# Swapping side chains on a minibinder against a thioesterase domain

The target was a thioesterase domain-containing protein from Alphaproteobacteria. The site lay across its β-strands and adjoining loops, with a small hydrophobic patch bordered by charged side chains.

Target sequence: MTKALPEADQQATGQDETGPSQSDQTFQIEDPGVQQLVGYKTTIDRQDGSCVVILDLQPPHLNRHGILHGGIVATLLDVVCGNTASQFFDRENHAALVTVSLTLSYVAAVRKGRITATARVTGGGASIAHLFGELHDDEGRLLATATGVFKRIRK

The starting design, a helical minibinder of 92 residues: GLEAVVALPLTDLFVFLPVLRAKSDDPETRREVERALRVARRAYHAFLREVARRGLDPEDPRVREARDRLPQRPEVRRAIRRALEAAERAAQ

Here is the predicted structure of the unmutated complex.
Amino acid sequence: MTKALPEADQQATGQDETGPSQSDQTFQIEDPGVQQLVGYKTTIDRQDGSCVVILDLQPPHLNRHGILHGGIVATLLDVVCGNTASQFFDRENHAALVTVSLTLSYVAAVRKGRITATARVTGGGASIAHLFGELHDDEGRLLATATGVFKRIRK
Amino acid sequence: GLEAVVALPLTDLFVFLPVLRAKSDDPETRREVERALRVARRAYHAFLREVARRGLDPEDPRVREARDRLPQRPEVRRAIRRALEAAERAAQ
């Protein structure tokens, strides 16, 4: 009995590294408090200020029904929106800010795998920024959204 | 560019596409990214059905390697190209 793999592009020979060095164009945020407690990673693109937050789900992230805790969802979306707002205010110094509001809509449950949070600025000026955040599962399906307002507290 | 993105493992493509969408508030770019995600998921689920039909373990390293080449399939590549082109036009 022959167990053959499904046909995929057999001509691919490996991963290409393209563009400028990824470490030169991105950096990771290190936050020893909640970041260490929850276990997510935060990466920021130096050119456009975009932020990605990634979490590999572990049992402590789940509620008693085996579903990702809504508080963890809120934490990831607050972090991704806040870091994106910081970059919007000041690309070089990662401006200090506070969350003014964060409103979440929970779209789908998730039980395992890697989840990814992203955000974009929807409006703002020198001291107030409006953000839209999204959380996706490991197939790119939407898990939750957030609308946030952030205030710069120091230049 | 396109060649770098289609070379990504499928698992990384599912991170890249939401990130590309997040970088743009252009409606066409967002629609093309959603289409690319649907095409990629369709290819992935068809792949998983074939893996199951053949009695293969989805966690076998060779199966995972084949999964990760799925972005290079013509239909997925074409969807990725459309999303990247829309994003490029919106940035100009």
């Amino acid at each position: 009995m022959t167990k053959a793999l499904p046909e995929a592009d057999q001509q691919a020979t490996g991963q290409d590294e393209t563009g400028p060095s990824q470490s030169d164009q991105t950096f990771q945020i290190e936050d020893p408090g909640v970041q260490q407690l929850v276990g997510y990673k935060t990466t920021i693109d130096r050119q456009d200020g975009s932020c990605v937050v990634i979490l590999d789900l572990q049992p402590p992230h789940l509620n008693r029904h085996g579903i990702l805790h809504g508080g963890i969802v809120a934490t990831l979306l607050d972090v991704v929106c806040g870091n994106t707002a910081s970059q919007f205010f000041d690309r070089e110094n990662h401006a200090a800010l506070v969350t003014v509001s964060l409103t979440l809509s929970y779209v789908a449950a998730v039980r395992k795998g890697r989840i990814t949070a992203t955000a974009r600025v929807t409006g703002g000026g020198a001291s107030i920024a409006h953000l839209f955040g999204e959380l996706h599962d490991d197939e790119g399906r939407l898990l939750a959204t957030a609308t946030g307002v952030f205030k710069r507290i120091r230049k | 560019g396109l060649e770098a993105v289609v070379a990504l493992p499928l698992t990384d493509l599912f991170v890249f596409l939401p990130v590309l969408r997040a970088k743009s508030d252009d409606p066409e770019t967002r629609r093309e990214v959603e289409r690319a995600l649907r095409v990629a998921r369709r290819a992935y689920h068809a792949f998983l059905r074939e893996v199951a039909r053949r009695g293969l373990d989805p966690e076998d390293p060779r199966v995972r390697e084949a999964r990760d080449r799925l972005p290079q399939r013509p239909e997925v590549r074409r969807a990725i190209r459309r999303a990247l082109e829309a994003a490029e036009r919106a940035a100009q």

All structures and outcomes here were computed rather than measured, and real binding may differ.

Helix 2 of the binder lay against the strands, its Asp12 forming a salt bridge with target Arg114 and its Lys23 pairing with target Asp45 and Asp48. Helix 3 met the target loop running from Asp138 to Arg141. Each candidate was made by a script from the best design so far.

## Arg41Asp and Gly55Asp

Binder Arg41, on helix 3, hydrogen-bonded to the backbone of target Glu139 and Gly140 and rested against Glu139 and Arg141. Binder Gly55 sat in a loop without a lasting contact. With these swaps, the complex was predicted to form far less readily.

No reliable pose emerged, and the starting design was kept. Aspartate might seem a good partner for target Arg141, but it probably forfeited the backbone hydrogen bonds and repelled Glu139. Losing a flexible glycine may also have mattered.

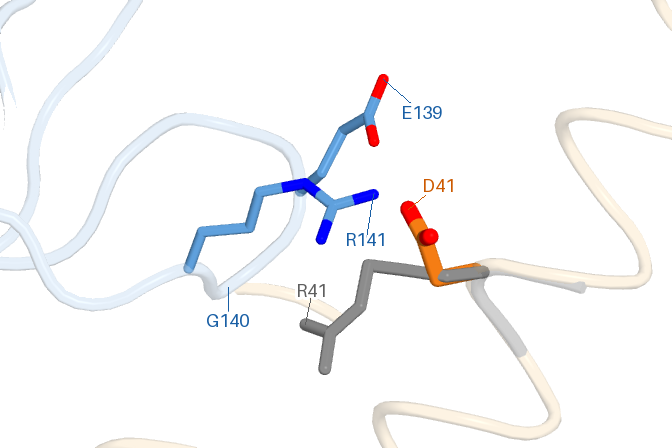
Arg41Asp laid onto the earlier pose, with the old side chain gray, the new one orange, and target Glu139, Gly140 and Arg141 blue. Only one of the repeated predictions is pictured each time, with dashes for its possible hydrogen bonds; the text counts only contacts that most of the models share.

## Thr11Val and Tyr44Arg

Binder Thr11, on helix 2, had no regular partner, while Tyr44, on helix 3, leaned on target Glu139. This candidate was a stronger predicted binder and became the best design so far.

The pose shifted, and Arg44 kept the packing against target Glu139 while adding a salt bridge to it. Val11 made no persistent contact, so the charge pair was the likelier cause, though the swaps were not tested apart.

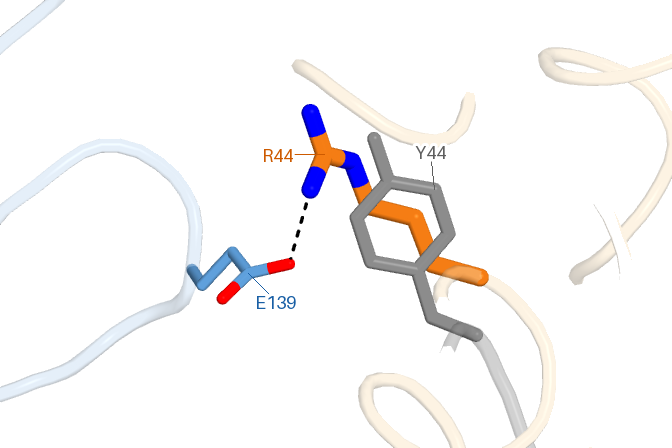
Tyr44Arg beside target Glu139.

## Ala87Leu and Glu88Asp

Both swaps fell on binder helix 5, where neither Ala87 nor Glu88 engaged the target. The outcome was a steep decline in predicted binding, and the pair was dropped.

The new residues made no lasting contacts either, although the pose moved. The contacts did not explain the loss.

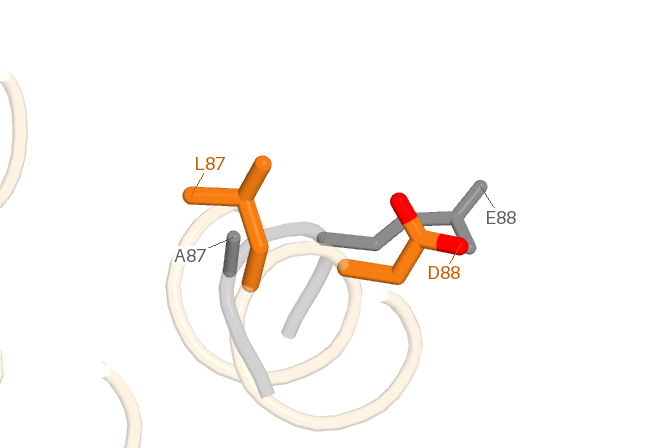
Ala87Leu and Glu88Asp, with the old binder laid onto the new pose and no target residue near enough to draw.

## Ala22Leu and Arg41His

Binder Ala22, on helix 2, sat against target Thr118, and binder Arg41 held the backbone of the target's Glu139 loop. Versus the best design so far, this candidate was predicted to bind far worse.

It could not be placed with confidence and was discarded. Leucine may have fitted poorly where a methyl group met the strand, and histidine probably lacked arginine's reach.

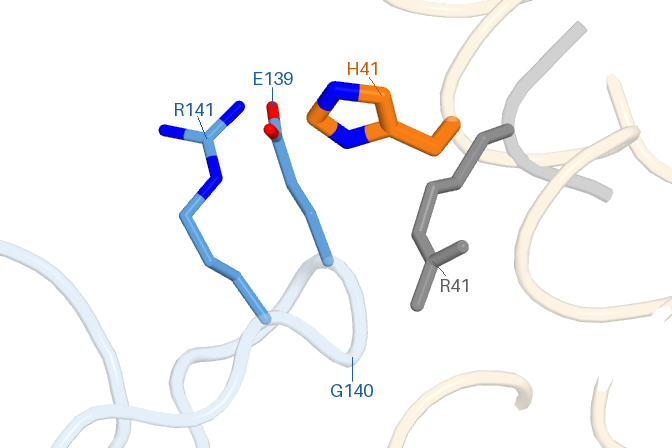
Arg41His near target Glu139, Gly140 and Arg141.

## Leu20Phe and Asp25Glu

Binder Leu20, on helix 2, had no settled contact, but Asp25 in the following loop formed a salt bridge with target Arg120. Once swapped, the binder was expected to hold the target more loosely, so neither change was kept.

In the shifted pose, neither Phe20 nor Glu25 engaged the target. The lost salt bridge plausibly contributed: conserving a charge had not conserved its pairing.

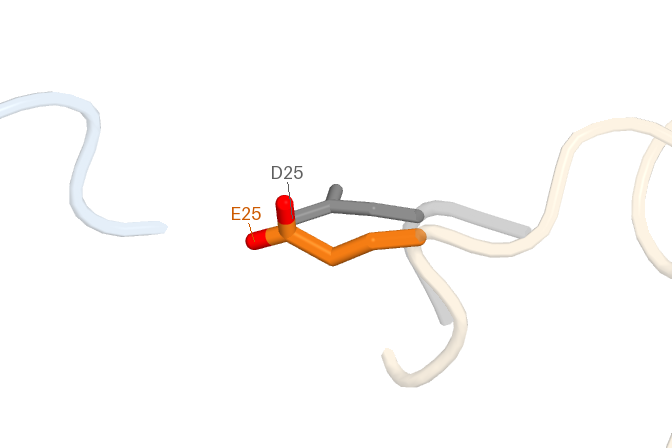
Asp25Glu, with the old binder laid onto the new pose and no target residue within drawing range.

## Asp12Arg and Leu84Arg

Binder Asp12 paired with target Arg114, whereas Leu84, on helix 5, had no steady partner on the target. Predicted binding was sharply down, and the candidate was set aside.

The binder took a different pose, with neither new arginine in lasting contact. Reversing the charge opposite target Arg114 probably turned attraction into repulsion, and replacing Leu84 may have disturbed the binder's own packing.

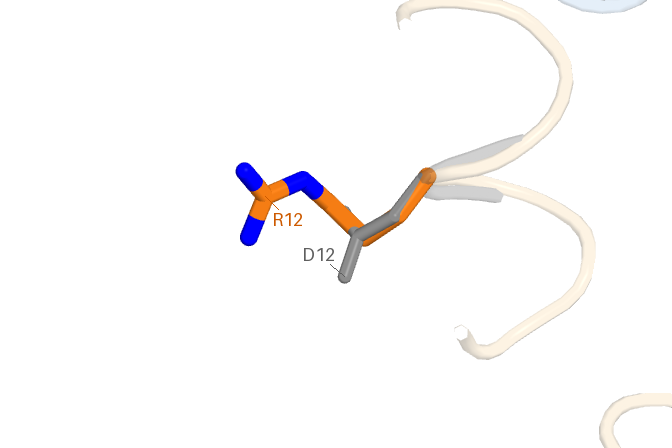
Asp12Arg, with the old binder laid onto the new pose and no target residue close enough to show.

## Val15Lys and Leu84Ser

Binder Val15, on helix 2, nestled against target Ile54, while binder Leu84 lay outside the interface. Upon these swaps, the modelled complex formed much less readily.

There was no dependable pose, and both were dropped. Lysine would have brought a charge onto a hydrophobic spot, where shedding its water is costly, although serine at position 84 could have shared the blame.

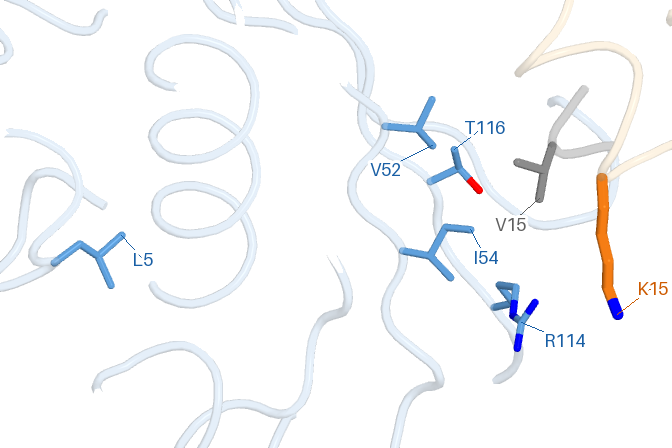
Val15Lys among target Leu5, Val52, Ile54, Arg114 and Thr116.

## Phe14His and Ala22Thr

On binder helix 2, Phe14 covered target Asp138 and Glu139, and Ala22 met target Thr118. The candidate was a far weaker predicted binder and went no further.

Its placement was uncertain. Histidine offers a smaller, more polar face than phenylalanine, and β-branched threonine suits a helix less well than alanine, so either could have been responsible.

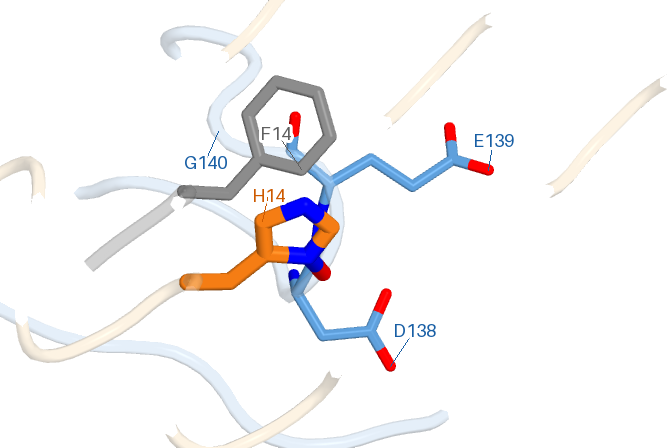
Phe14His against target Asp138, Glu139 and Gly140.

## Asp12Glu and Phe16Leu

These helix 2 swaps replaced Asp12, the partner of target Arg114, and Phe16, which only grazed target Met1. The result was a large decline in computed binding, and neither was retained.

No convincing pose was found. Glutamate's extra methylene may have misaligned the salt bridge, or Phe16 may have supported the binder's fold.

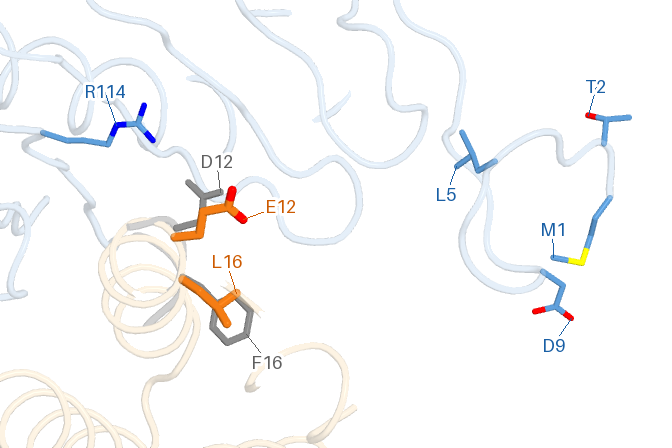
Asp12Glu and Phe16Leu with target Met1, Thr2, Leu5, Asp9 and Arg114.

## Phe14His and Ala87Arg

Binder Phe14 lay over target Asp138 and Glu139, while Ala87 on helix 5 had no stable contact. Against the best design so far, the candidate bound far worse in the prediction and was rejected.

The pose was again unresolved. Two losses sharing Phe14His suggested that the phenyl ring mattered, though each included a second swap.

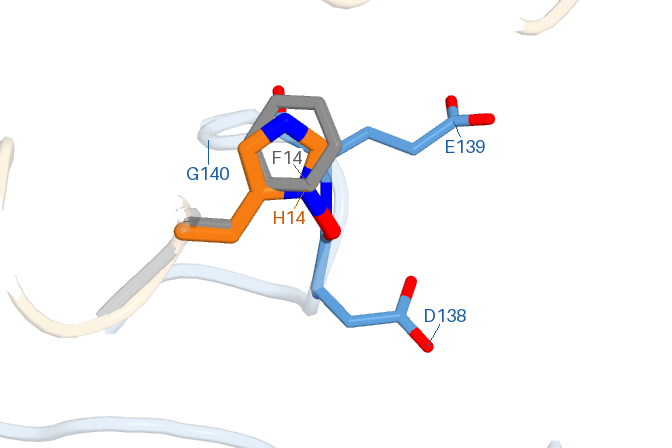
Phe14His beside target Asp138, Glu139 and Gly140.

## Val19Phe and Arg44Tyr

Binder Val19, on helix 2, touched target Val52, and binder Arg44 formed its salt bridge with target Glu139. With both replaced, the binder was predicted to hold on far more loosely.

The candidate had no trustworthy pose and was dropped. Restoring tyrosine removed the charge facing target Glu139, a likely cost, and the effect of Phe19 could not be separated from it.

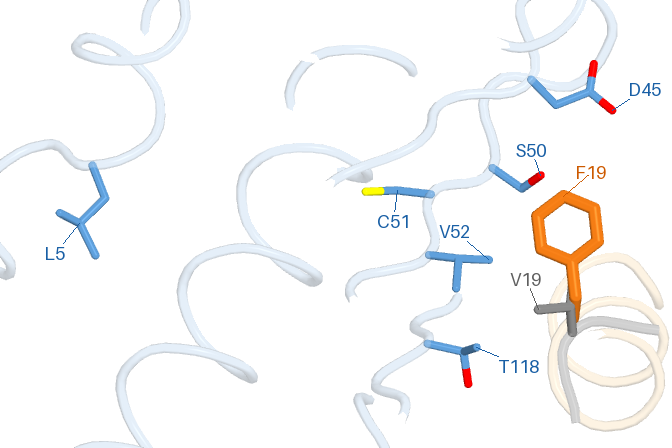
Val19Phe near target Asp45, Ser50, Cys51, Val52 and Thr118.

## Ala22Ser and Leu84Gly

Binder Ala22 rested on target Thr118, and binder Leu84 made no sustained contact. Computed binding was far down, leaving the best design so far unchanged.

As the pose shifted, Ser22 only brushed target Thr118, Ala119 and Arg120, and binder Lys23 lost its packing against target Asp48 and Ser50. Gly84 stayed out of the interface. Both new residues favor helices less than those they replaced, which may have loosened the binder.

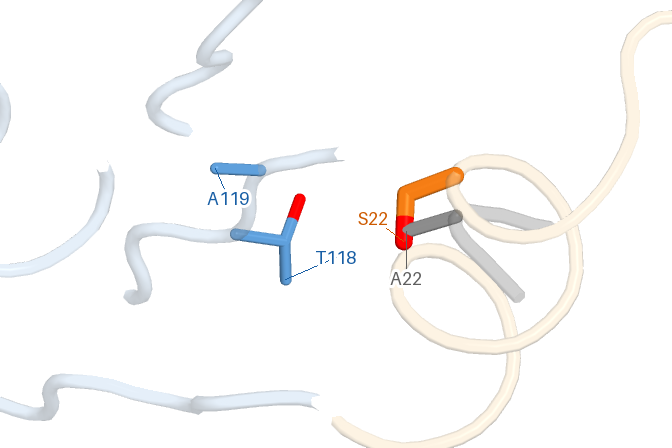
Ala22Ser next to target Thr118 and Ala119.

## Val19Trp and His45Arg

Binder Val19 contacted target Val52, while His45, on helix 3, lay against target Glu139 and hydrogen-bonded to it. Upon these swaps, the complex was predicted to form more readily, and both were carried forward.

Trp19 spread over target Ala4, Thr43, Asp45, Ser50, Cys51 and Val52, with a hydrogen bond to Ser50. Arg45 lost the histidine's contacts and sat near the like charge of target Arg141. In the shifted pose, binder Leu8 reached target Leu5 and binder Val15 reached target Arg114, while binder Lys23 traded packing against target Asp48 and Ser50 for a hydrogen bond to Ser50. The broad indole contact was a tempting explanation, but either swap could have brought the gain.

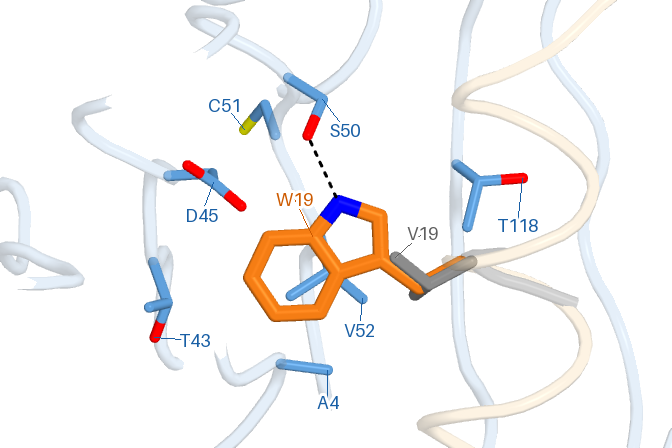
Val19Trp among target Ala4, Thr43, Asp45, Ser50, Cys51 and Val52.

## Pro18Ile and Trp19Val

Binder Pro18, within helix 2, touched target His136, and its neighbor Trp19 covered the patch around target Ser50 and Val52. This candidate was a stronger predicted binder and became the best design so far.

Ile18 packed against target Thr116, His136 and Gly140, while Val19 touched only Val52. The pose adjusted: binder Arg21 gained a hydrogen bond to the backbone of target Gly140 as binder Arg41 lost its own, and binder Asp12 and Val15 left target Leu5. Isoleucine plausibly helped by adding surface and restoring the backbone amide hydrogen that proline lacks. Tryptophan was evidently dispensable in this setting.

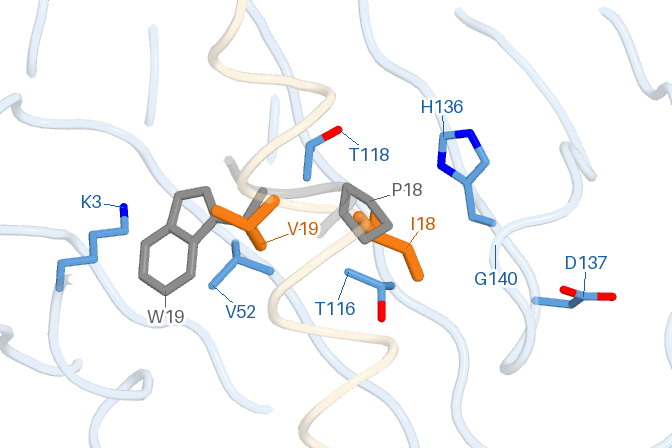
Pro18Ile and Trp19Val with target Val52, Thr116, Thr118, His136 and Gly140.

## Val19Leu and Arg41His

Binder Val19 sat on target Val52, and binder Arg41 still hydrogen-bonded to the backbone of target Glu139 while lying against Glu139 and Arg141. The outcome was a large decline in predicted binding, and the swaps were discarded.

No pose could be assigned with confidence. Every candidate lacking Arg41 had fared badly, which pointed to its hold on the loop, though Leu19 may have contributed.

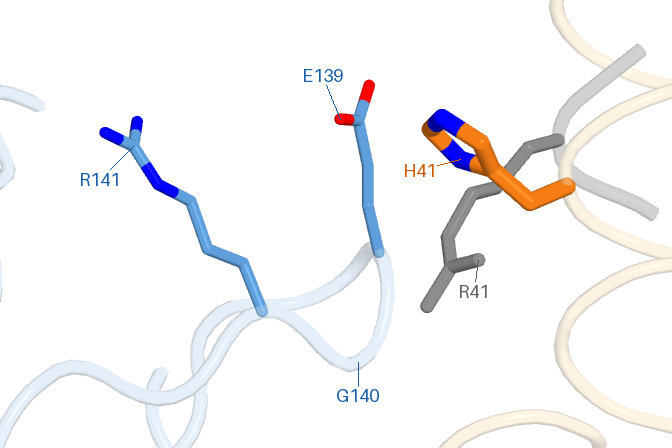
Arg41His facing target Glu139, Gly140 and Arg141.

## The design with Thr11Val, Pro18Ile, Tyr44Arg and His45Arg

The best design overall came from the Pro18Ile and Trp19Val candidate. It had a confidently modelled interface and was predicted to bind far better than the start.

Its sequence: GLEAVVALPLVDLFVFLIVLRAKSDDPETRREVERALRVARRARRAFLREVARRGLDPEDPRVREARDRLPQRPEVRRAIRRALEAAERAAQ

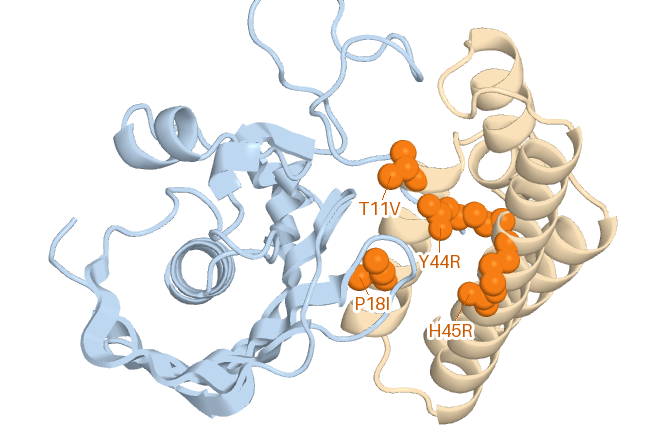
The whole final complex, with the target pale blue, the binder pale orange and the side chains that differ from the start as orange spheres.

On binder helix 2, the predictions favored a hydrophobic face: Val11 against target Arg114, Phe14 over Asp138 and Glu139, Val15 on Ile54 and Arg114, Ile18 on Thr116 and His136, Val19 on Val52, and a small Ala22 on Thr118. Polar anchors framed that face, with binder Asp12 pairing with target Arg114, Arg21 hydrogen-bonding to target His136 and Gly140, and Lys23 engaging target Asp45, Asp48 and Ser50.

On helix 3, they favored long, positive side chains around target Glu139. Binder Arg41 held its backbone while Arg44 and, in the final pose, Arg45 formed salt bridges to it, despite the nearby target Arg141.

Because swaps came in pairs, the warnings were less certain for any one position. The predictions disfavored candidates that replaced binder Asp12, Phe14, Ala22 or Arg41, put a charge at position 15, or altered Leu84 or Ala87, even though those two had no lasting contact with the target.